Side-chain substitutions in a nanobody directed at an XRE family transcriptional regulator

The site on this XRE family transcriptional regulator posed a mixed chemical problem. Its helices and loops presented aliphatic and aromatic side chains alongside positively charged ones and exposed backbone, so a binder had to bury nonpolar surface while also satisfying polar groups. The binder was a 125-residue nanobody (VHH). Every structure and binding outcome described here was computed, not measured.

Target sequence: MDKDLAHRNILSRFYQALDDLIAKKIIRGVNTYCRLYGIDRRNLTKQREDLSRSIFDVSWLVPLVSVYNISATWLLTGTGEMYT

Starting nanobody sequence: QVQLVETGGGLVQTGGSLRLSCKASGRVSSTVYMGWFRQAPGKERDFVAKIIWLVGTTTYADSVKGRFTISRDNASNMVYLLMNNLKPEDTAVYYCAARRSAYDDGNSASEYDYWGQGTQVTVSS

Residues are numbered sequentially along each chain, not by an antibody scheme. In the starting model, Arg27 and Ser30 of the nanobody's CDR1 hydrogen-bonded to target Asn69. Val32 and Tyr33 of CDR1 and Ile52 of CDR2 gathered around target Leu36, with Val32 also reaching target Tyr68, while Leu54 of CDR2 lay against target Tyr37, Pro63 and Val67. In CDR3, Ala102 and Tyr103 ran along the target loop from Lys25 to Arg28, and Asp104 and Asp105 formed salt bridges with target Arg28 and Arg35, respectively. Each step made substitutions in the nanobody and was compared with the best design so far.

In the first step, the model indicated that Ser29→Thr left the strength of the interface essentially intact. This CDR1 position only grazed target Ser66 and Val67 with either side chain, suggesting that the extra methyl group had little to bury. A hydrogen bond appeared between binder Ser101 and the backbone of target Ile26, without evident benefit. The starting design was retained.

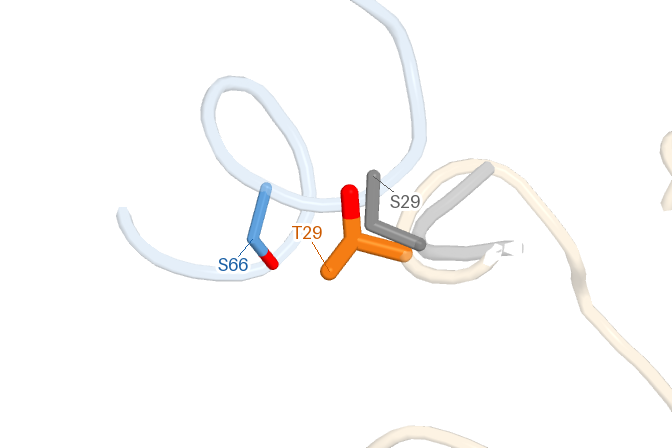
Ser29→Thr beside target Ser66, with the old side chain in gray, the new one in orange and the target in blue. Here and below, any dashes link polar atoms that lie close in one sampled model; the description keeps to bonds found in a majority of the models.

When Arg100→Gly + Ser101→Asn was introduced in CDR3, the predicted verdict for binding was improvement. Position 100 had no lasting contact with the target before or after. Ser101 had only brushed target Lys25 and Ile26, whereas the larger Asn101 settled against Ile26. Binder Ala102 gained a main-chain hydrogen bond with target Arg28, although the salt bridge from binder Asp104 to that arginine was lost. A more flexible glycine and a better-seated asparagine may have brought the two loops into closer register, but their contributions could not be separated. Both were carried forward.

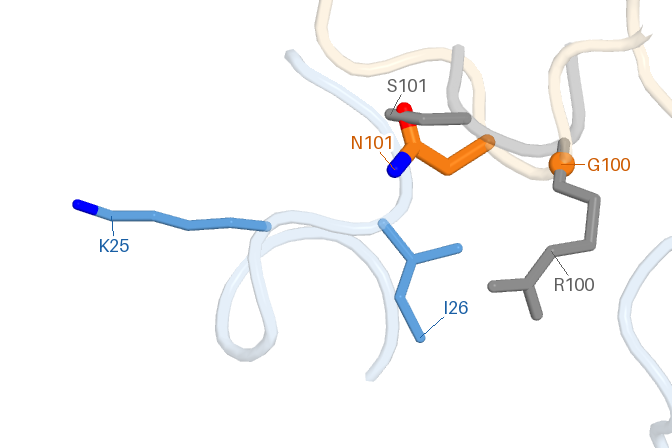
Arg100→Gly + Ser101→Asn, with target Lys25 and Ile26.

In the Asn107→Asp variant, predicted recognition of the target was poorer than in the best design so far. Neither residue at this CDR3 position engaged the target. However, binder Ala102 lost its contact with target Ile27 and its main-chain bond to Arg28, while binder Val32 gained contact with target Leu36. The added negative charge may have acted indirectly, by unsettling a loop that already held two nearby aspartates. It was not kept.

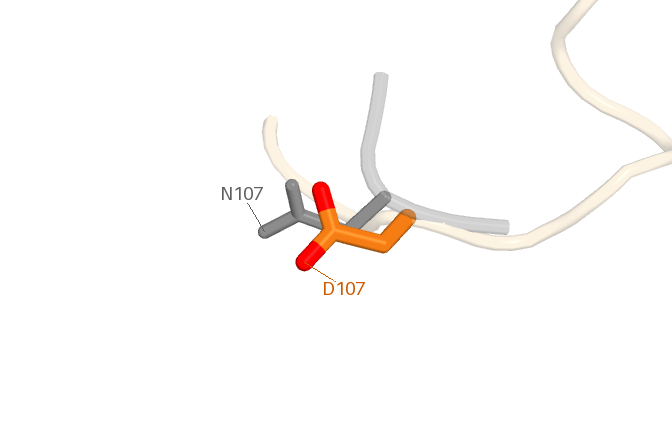
Asn107→Asp, with no target residue close enough to be drawn.

The Ile52→Val + Asn107→Asp variant showed reduced binding in the prediction and was set aside. In CDR2, valine maintained the contact that isoleucine had made with target Leu36, and position 107 remained away from the target. As with Asp107 alone, binder Ala102 parted from target Ile27 and binder Val32 met target Leu36, which cast suspicion on the aspartate.

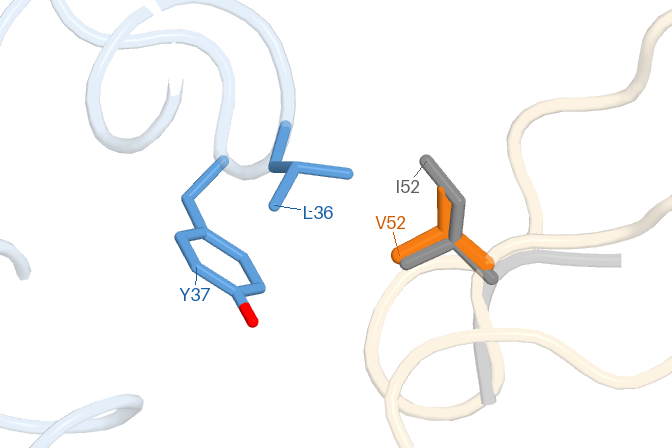
The Ile52→Val substitution of this pair, with target Leu36 and Tyr37.

The complex with the Ile52→Val variant was predicted to hold about as tightly as that of the best design so far. Valine still rested against target Leu36 and no other contact changed, so the additional carbon of isoleucine seemed dispensable. This supported Asp107 as the cause of the preceding loss. With nothing gained, Ile52 stayed.

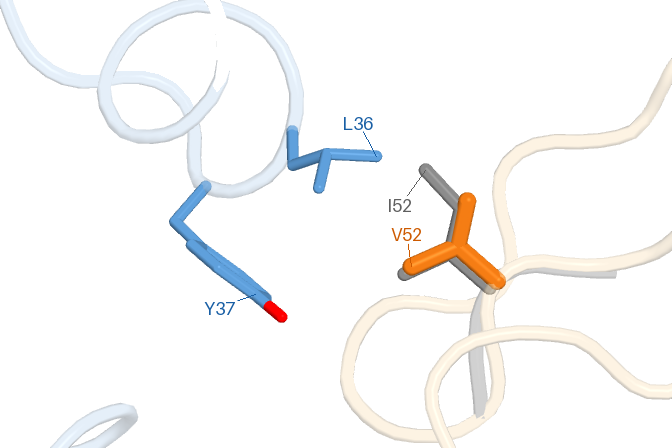
Ile52→Val alone, with target Leu36 and Tyr37.

The next change was Leu54→Ile, and the binder's predicted hold on the target was far looser. Leucine had fitted against the nonpolar helical patch of target Tyr37, Pro63 and Val67; with isoleucine, the nanobody could not be placed reliably at all. The two are isomers, but isoleucine branches closer to the backbone, so the patch appeared to need a particular shape as well as hydrophobicity. Leu54 was retained.

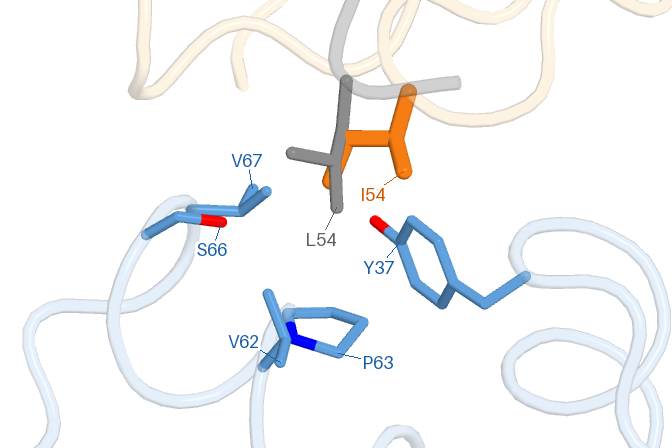
Leu54→Ile, with target Tyr37, Val62, Pro63, Ser66 and Val67.

According to the model, Ala102→Val weakened the interface. Alanine had touched target Ile27 while its backbone hydrogen-bonded to those of Ile26 and Arg28. Valine lost these bonds and only skimmed target Ile26, Ile27, Thr32, Leu36 and Tyr68. The bonds from binder Tyr103 to target Ile26 and from binder Ser30 to target Asn69 also disappeared, and the return of the Asp104–Arg28 and Val32–Leu36 binder–target pairs did not compensate. The branched side chain probably wedged the backbones apart, and it was discarded.

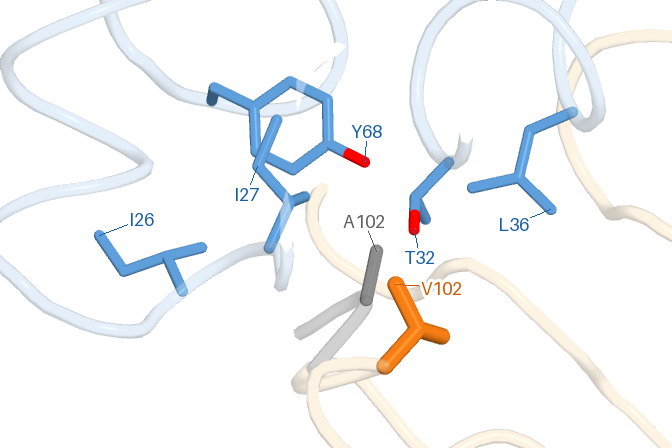
Ala102→Val, with target Ile26, Ile27, Thr32, Leu36 and Tyr68.

With Arg99→Lys introduced, the computed result was an improvement in binding. This CDR3 substitution preserved the positive charge, neither side chain had a persistent contact with the target, and no contact changed elsewhere. The interface therefore did not explain the gain, although an effect on loop conformation was possible. Lys99 joined Gly100 and Asn101 in the best design so far.

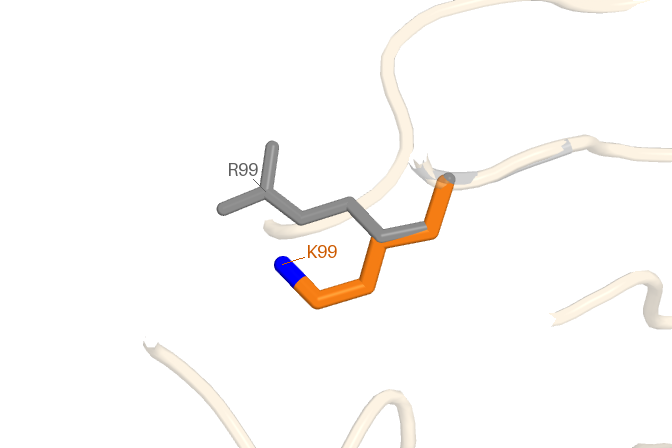
Arg99→Lys, with no target residue near enough to be shown.

In the Leu54→Tyr variant, modelled recognition of the target was far poorer. Tyrosine kept contact with target Tyr37 and Val67 and hydrogen-bonded to Ser66, but gave up Pro63. Binder Arg27 and Tyr33 formed new hydrogen bonds to the target's Ser66 backbone and Arg35, respectively, and binder Val32 moved from target Tyr68 to Leu36. Meanwhile binder Ser30 released target Asn69, and binder Asn101 left target Ile26. The large ring apparently shifted the whole nanobody, at a cost the new bonds could not repay. It was not adopted.

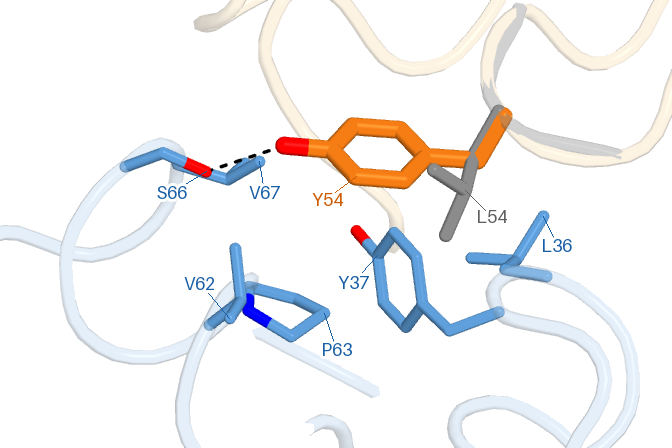
Leu54→Tyr, with the old binder laid onto the new pose, and target Leu36, Tyr37, Val62, Pro63, Ser66 and Val67.

The Ser29→Ile variant showed reduced predicted binding. Serine had been at the fringe of target Ser66 and Val67, whereas isoleucine pressed against Ser66, so the added contact did not account for the loss. Since threonine had been tolerated, this partly polar edge may simply have suited a small hydroxyl-bearing residue better than a larger hydrocarbon. Ser29 remained.

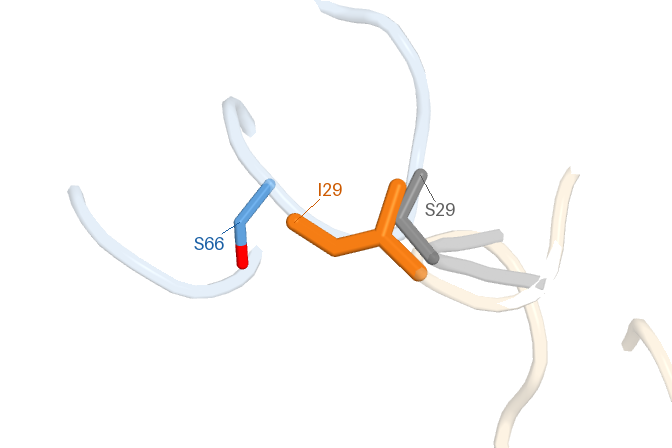
Ser29→Ile, with target Ser66.

The complex with the Leu54→Met variant was computed to be far less tight than that of the best design so far. Methionine reached target Tyr37 and Pro63 but not Val67. Binder Val32 and Val55 picked up contacts with target Leu36 and Tyr37, respectively, while binder Ser30 again lost its bond to target Asn69. A flexible, unbranched chain seemed unable to cover the patch as leucine's forked end did, and it was not carried forward.

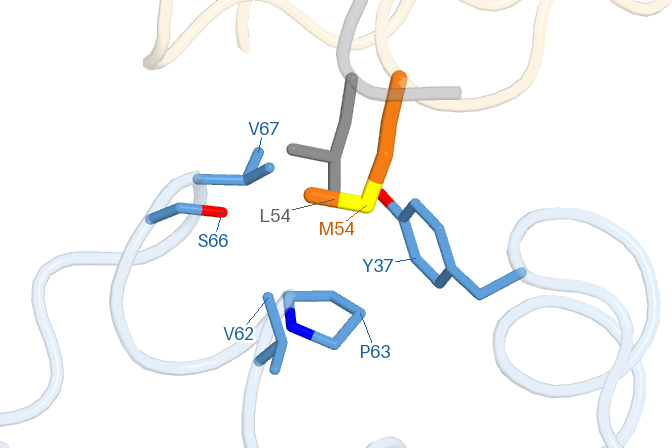
Leu54→Met, with target Tyr37, Val62, Pro63, Ser66 and Val67.

The following change was Ser29→Lys + Val55→Tyr, and the expected hold on the target was looser. Lysine, like serine, scarcely met target Ser66 and Val67. In CDR2, Val55 had lain at the margin of target Leu36 and Tyr37, and tyrosine made fuller contact with Tyr37. The contacts offered no explanation for the decline, and neither substitution could be singled out. Both were dropped.

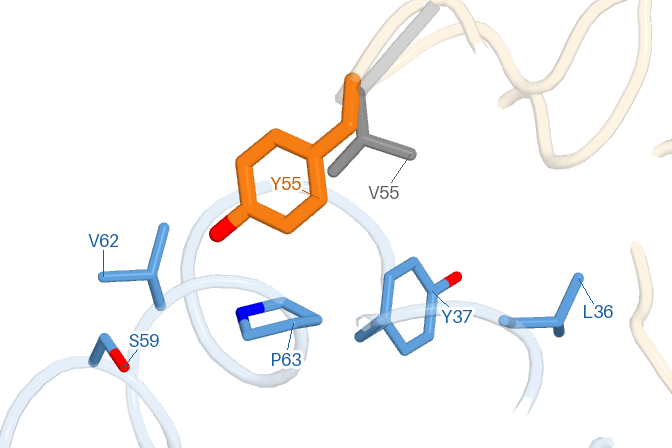
The Val55→Tyr substitution of this pair, with target Leu36, Tyr37, Ser59, Val62 and Pro63.

The model indicated that Ala102→Leu greatly weakened the interface. Where alanine had nestled against target Ile27 and paired with the backbone of Ile26 and Arg28, leucine yielded no trustworthy arrangement of the complex. Together with the milder loss for valine, this suggested that there was room for little more than a methyl group. Ala102 was kept.

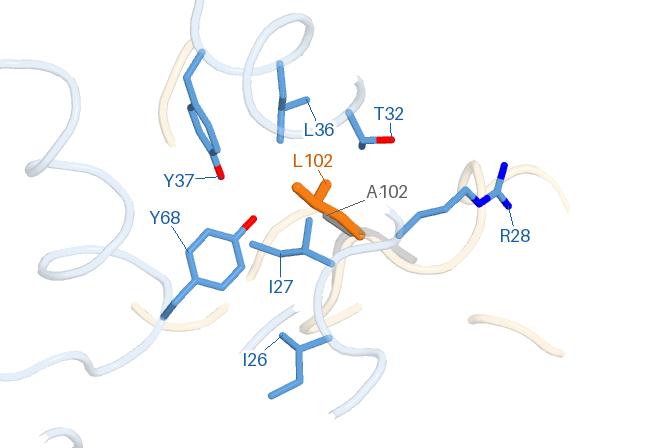
Ala102→Leu, with target Ile26, Ile27, Arg28, Thr32, Leu36, Tyr37 and Tyr68.

When Tyr33→Ile + Ala102→Pro was introduced, the predicted verdict was severe impairment. Binder Tyr33 had leaned on target Leu36 and Ala102 had bonded to the target loop, but the variant's position on the target was uncertain. Proline lacks the amide hydrogen used in backbone pairing, and isoleucine lacks tyrosine's flat ring. Either could have been responsible, and neither was retained.

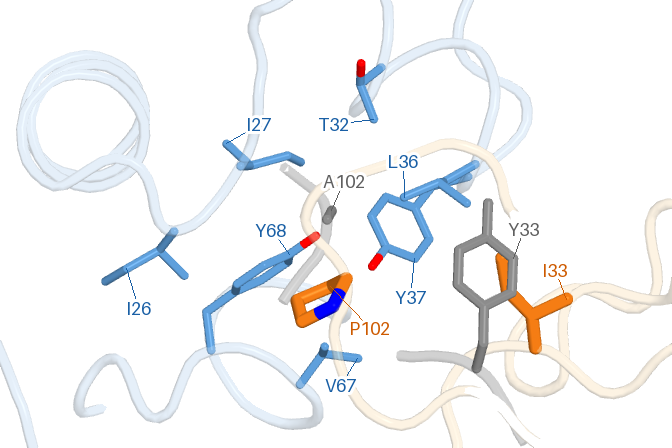
Tyr33→Ile + Ala102→Pro, with target Ile26, Ile27, Thr32, Leu36, Tyr37, Val67 and Tyr68.

In the Leu54→Val variant, computed recognition of the target was far poorer. The shorter side chain held target Tyr37 but reached neither Pro63 nor Val67. Binder Ser30 exchanged its hydrogen bond to target Asn69 for contact with Val67, and binder Val32 and Val55 closed on target Leu36. The surrounding loops seemed to rearrange around an underfilled patch, and leucine again stayed.

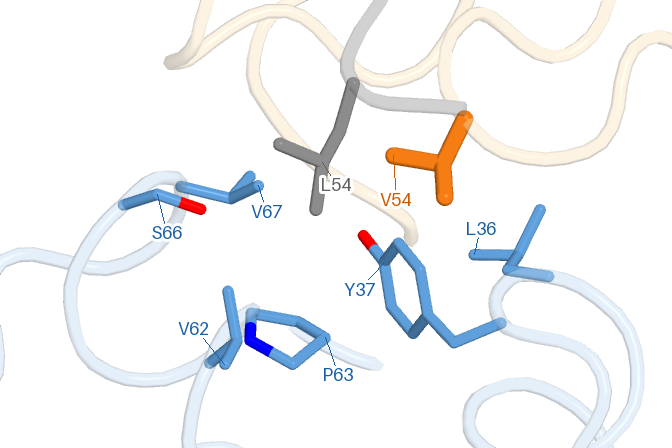
Leu54→Val, with target Leu36, Tyr37, Val62, Pro63, Ser66 and Val67.

The Ile52→Pro + Tyr103→Lys variant showed greatly reduced binding in the prediction. Ile52 had contacted target Leu36, while Tyr103 had lain against target Lys25 and Arg28 and made backbone hydrogen bonds with Ile26 and Arg28. No dependable binding mode was found for the variant. Proline could have distorted CDR2, and lysine would have placed a positive charge between two basic target residues, but the effects were not separable. The pair was rejected.

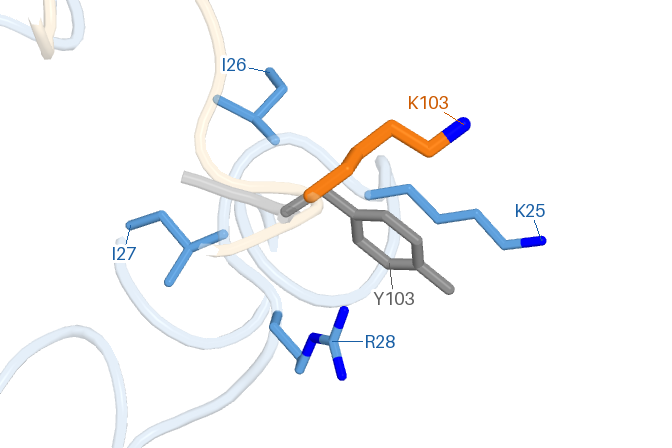
The Tyr103→Lys substitution, with the variant laid onto the earlier design's pose, and target Lys25, Ile26, Ile27 and Arg28.

The best design overall carried Arg99→Lys + Arg100→Gly + Ser101→Asn. It was predicted to bind far better than the starting nanobody, with a confidently modelled interface that once more included the salt bridge from binder Asp104 to target Arg28.

Final nanobody sequence: QVQLVETGGGLVQTGGSLRLSCKASGRVSSTVYMGWFRQAPGKERDFVAKIIWLVGTTTYADSVKGRFTISRDNASNMVYLLMNNLKPEDTAVYYCAAKGNAYDDGNSASEYDYWGQGTQVTVSS

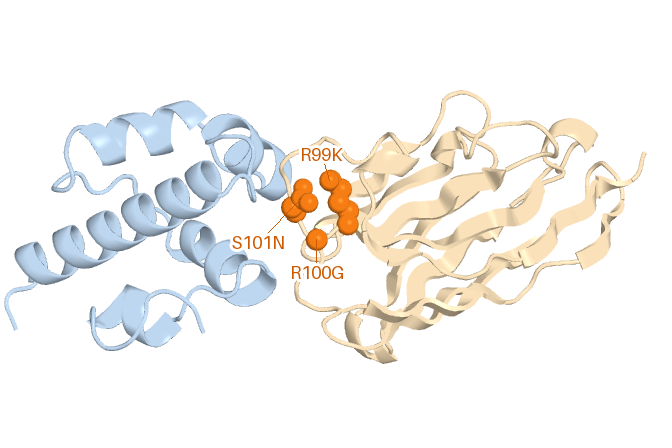
The final complex, with the target in pale blue, the binder in pale orange and the side chains that differ from the start as orange spheres.

The predictions favored a binder that fitted two regions of this target closely. On the helices, they called for leucine at binder position 54, spanning target Tyr37, Pro63 and Val67, with isoleucine or valine at 52 against target Leu36. Along the target loop from Lys25 to Arg28, they favored a small alanine at 102, permitting backbone pairing, preceded by Lys99, Gly100 and Asn101. The binder's Tyr103 lay along the same loop, Asp104 and Asp105 met target Arg28 and Arg35, and Ser30, Val32 and Tyr33 engaged target Asn69, Tyr68 and Leu36, respectively, although none of these binder residues was varied alone. The predictions disfavored every tested replacement of Leu54, added bulk at 102, aspartate at 107, isoleucine in place of a small polar residue at 29, and both proline-containing pairs. Extra contacts were not in themselves a sign of better predicted binding, particularly when they came at the expense of the loop pairing or the hydrogen bond to target Asn69.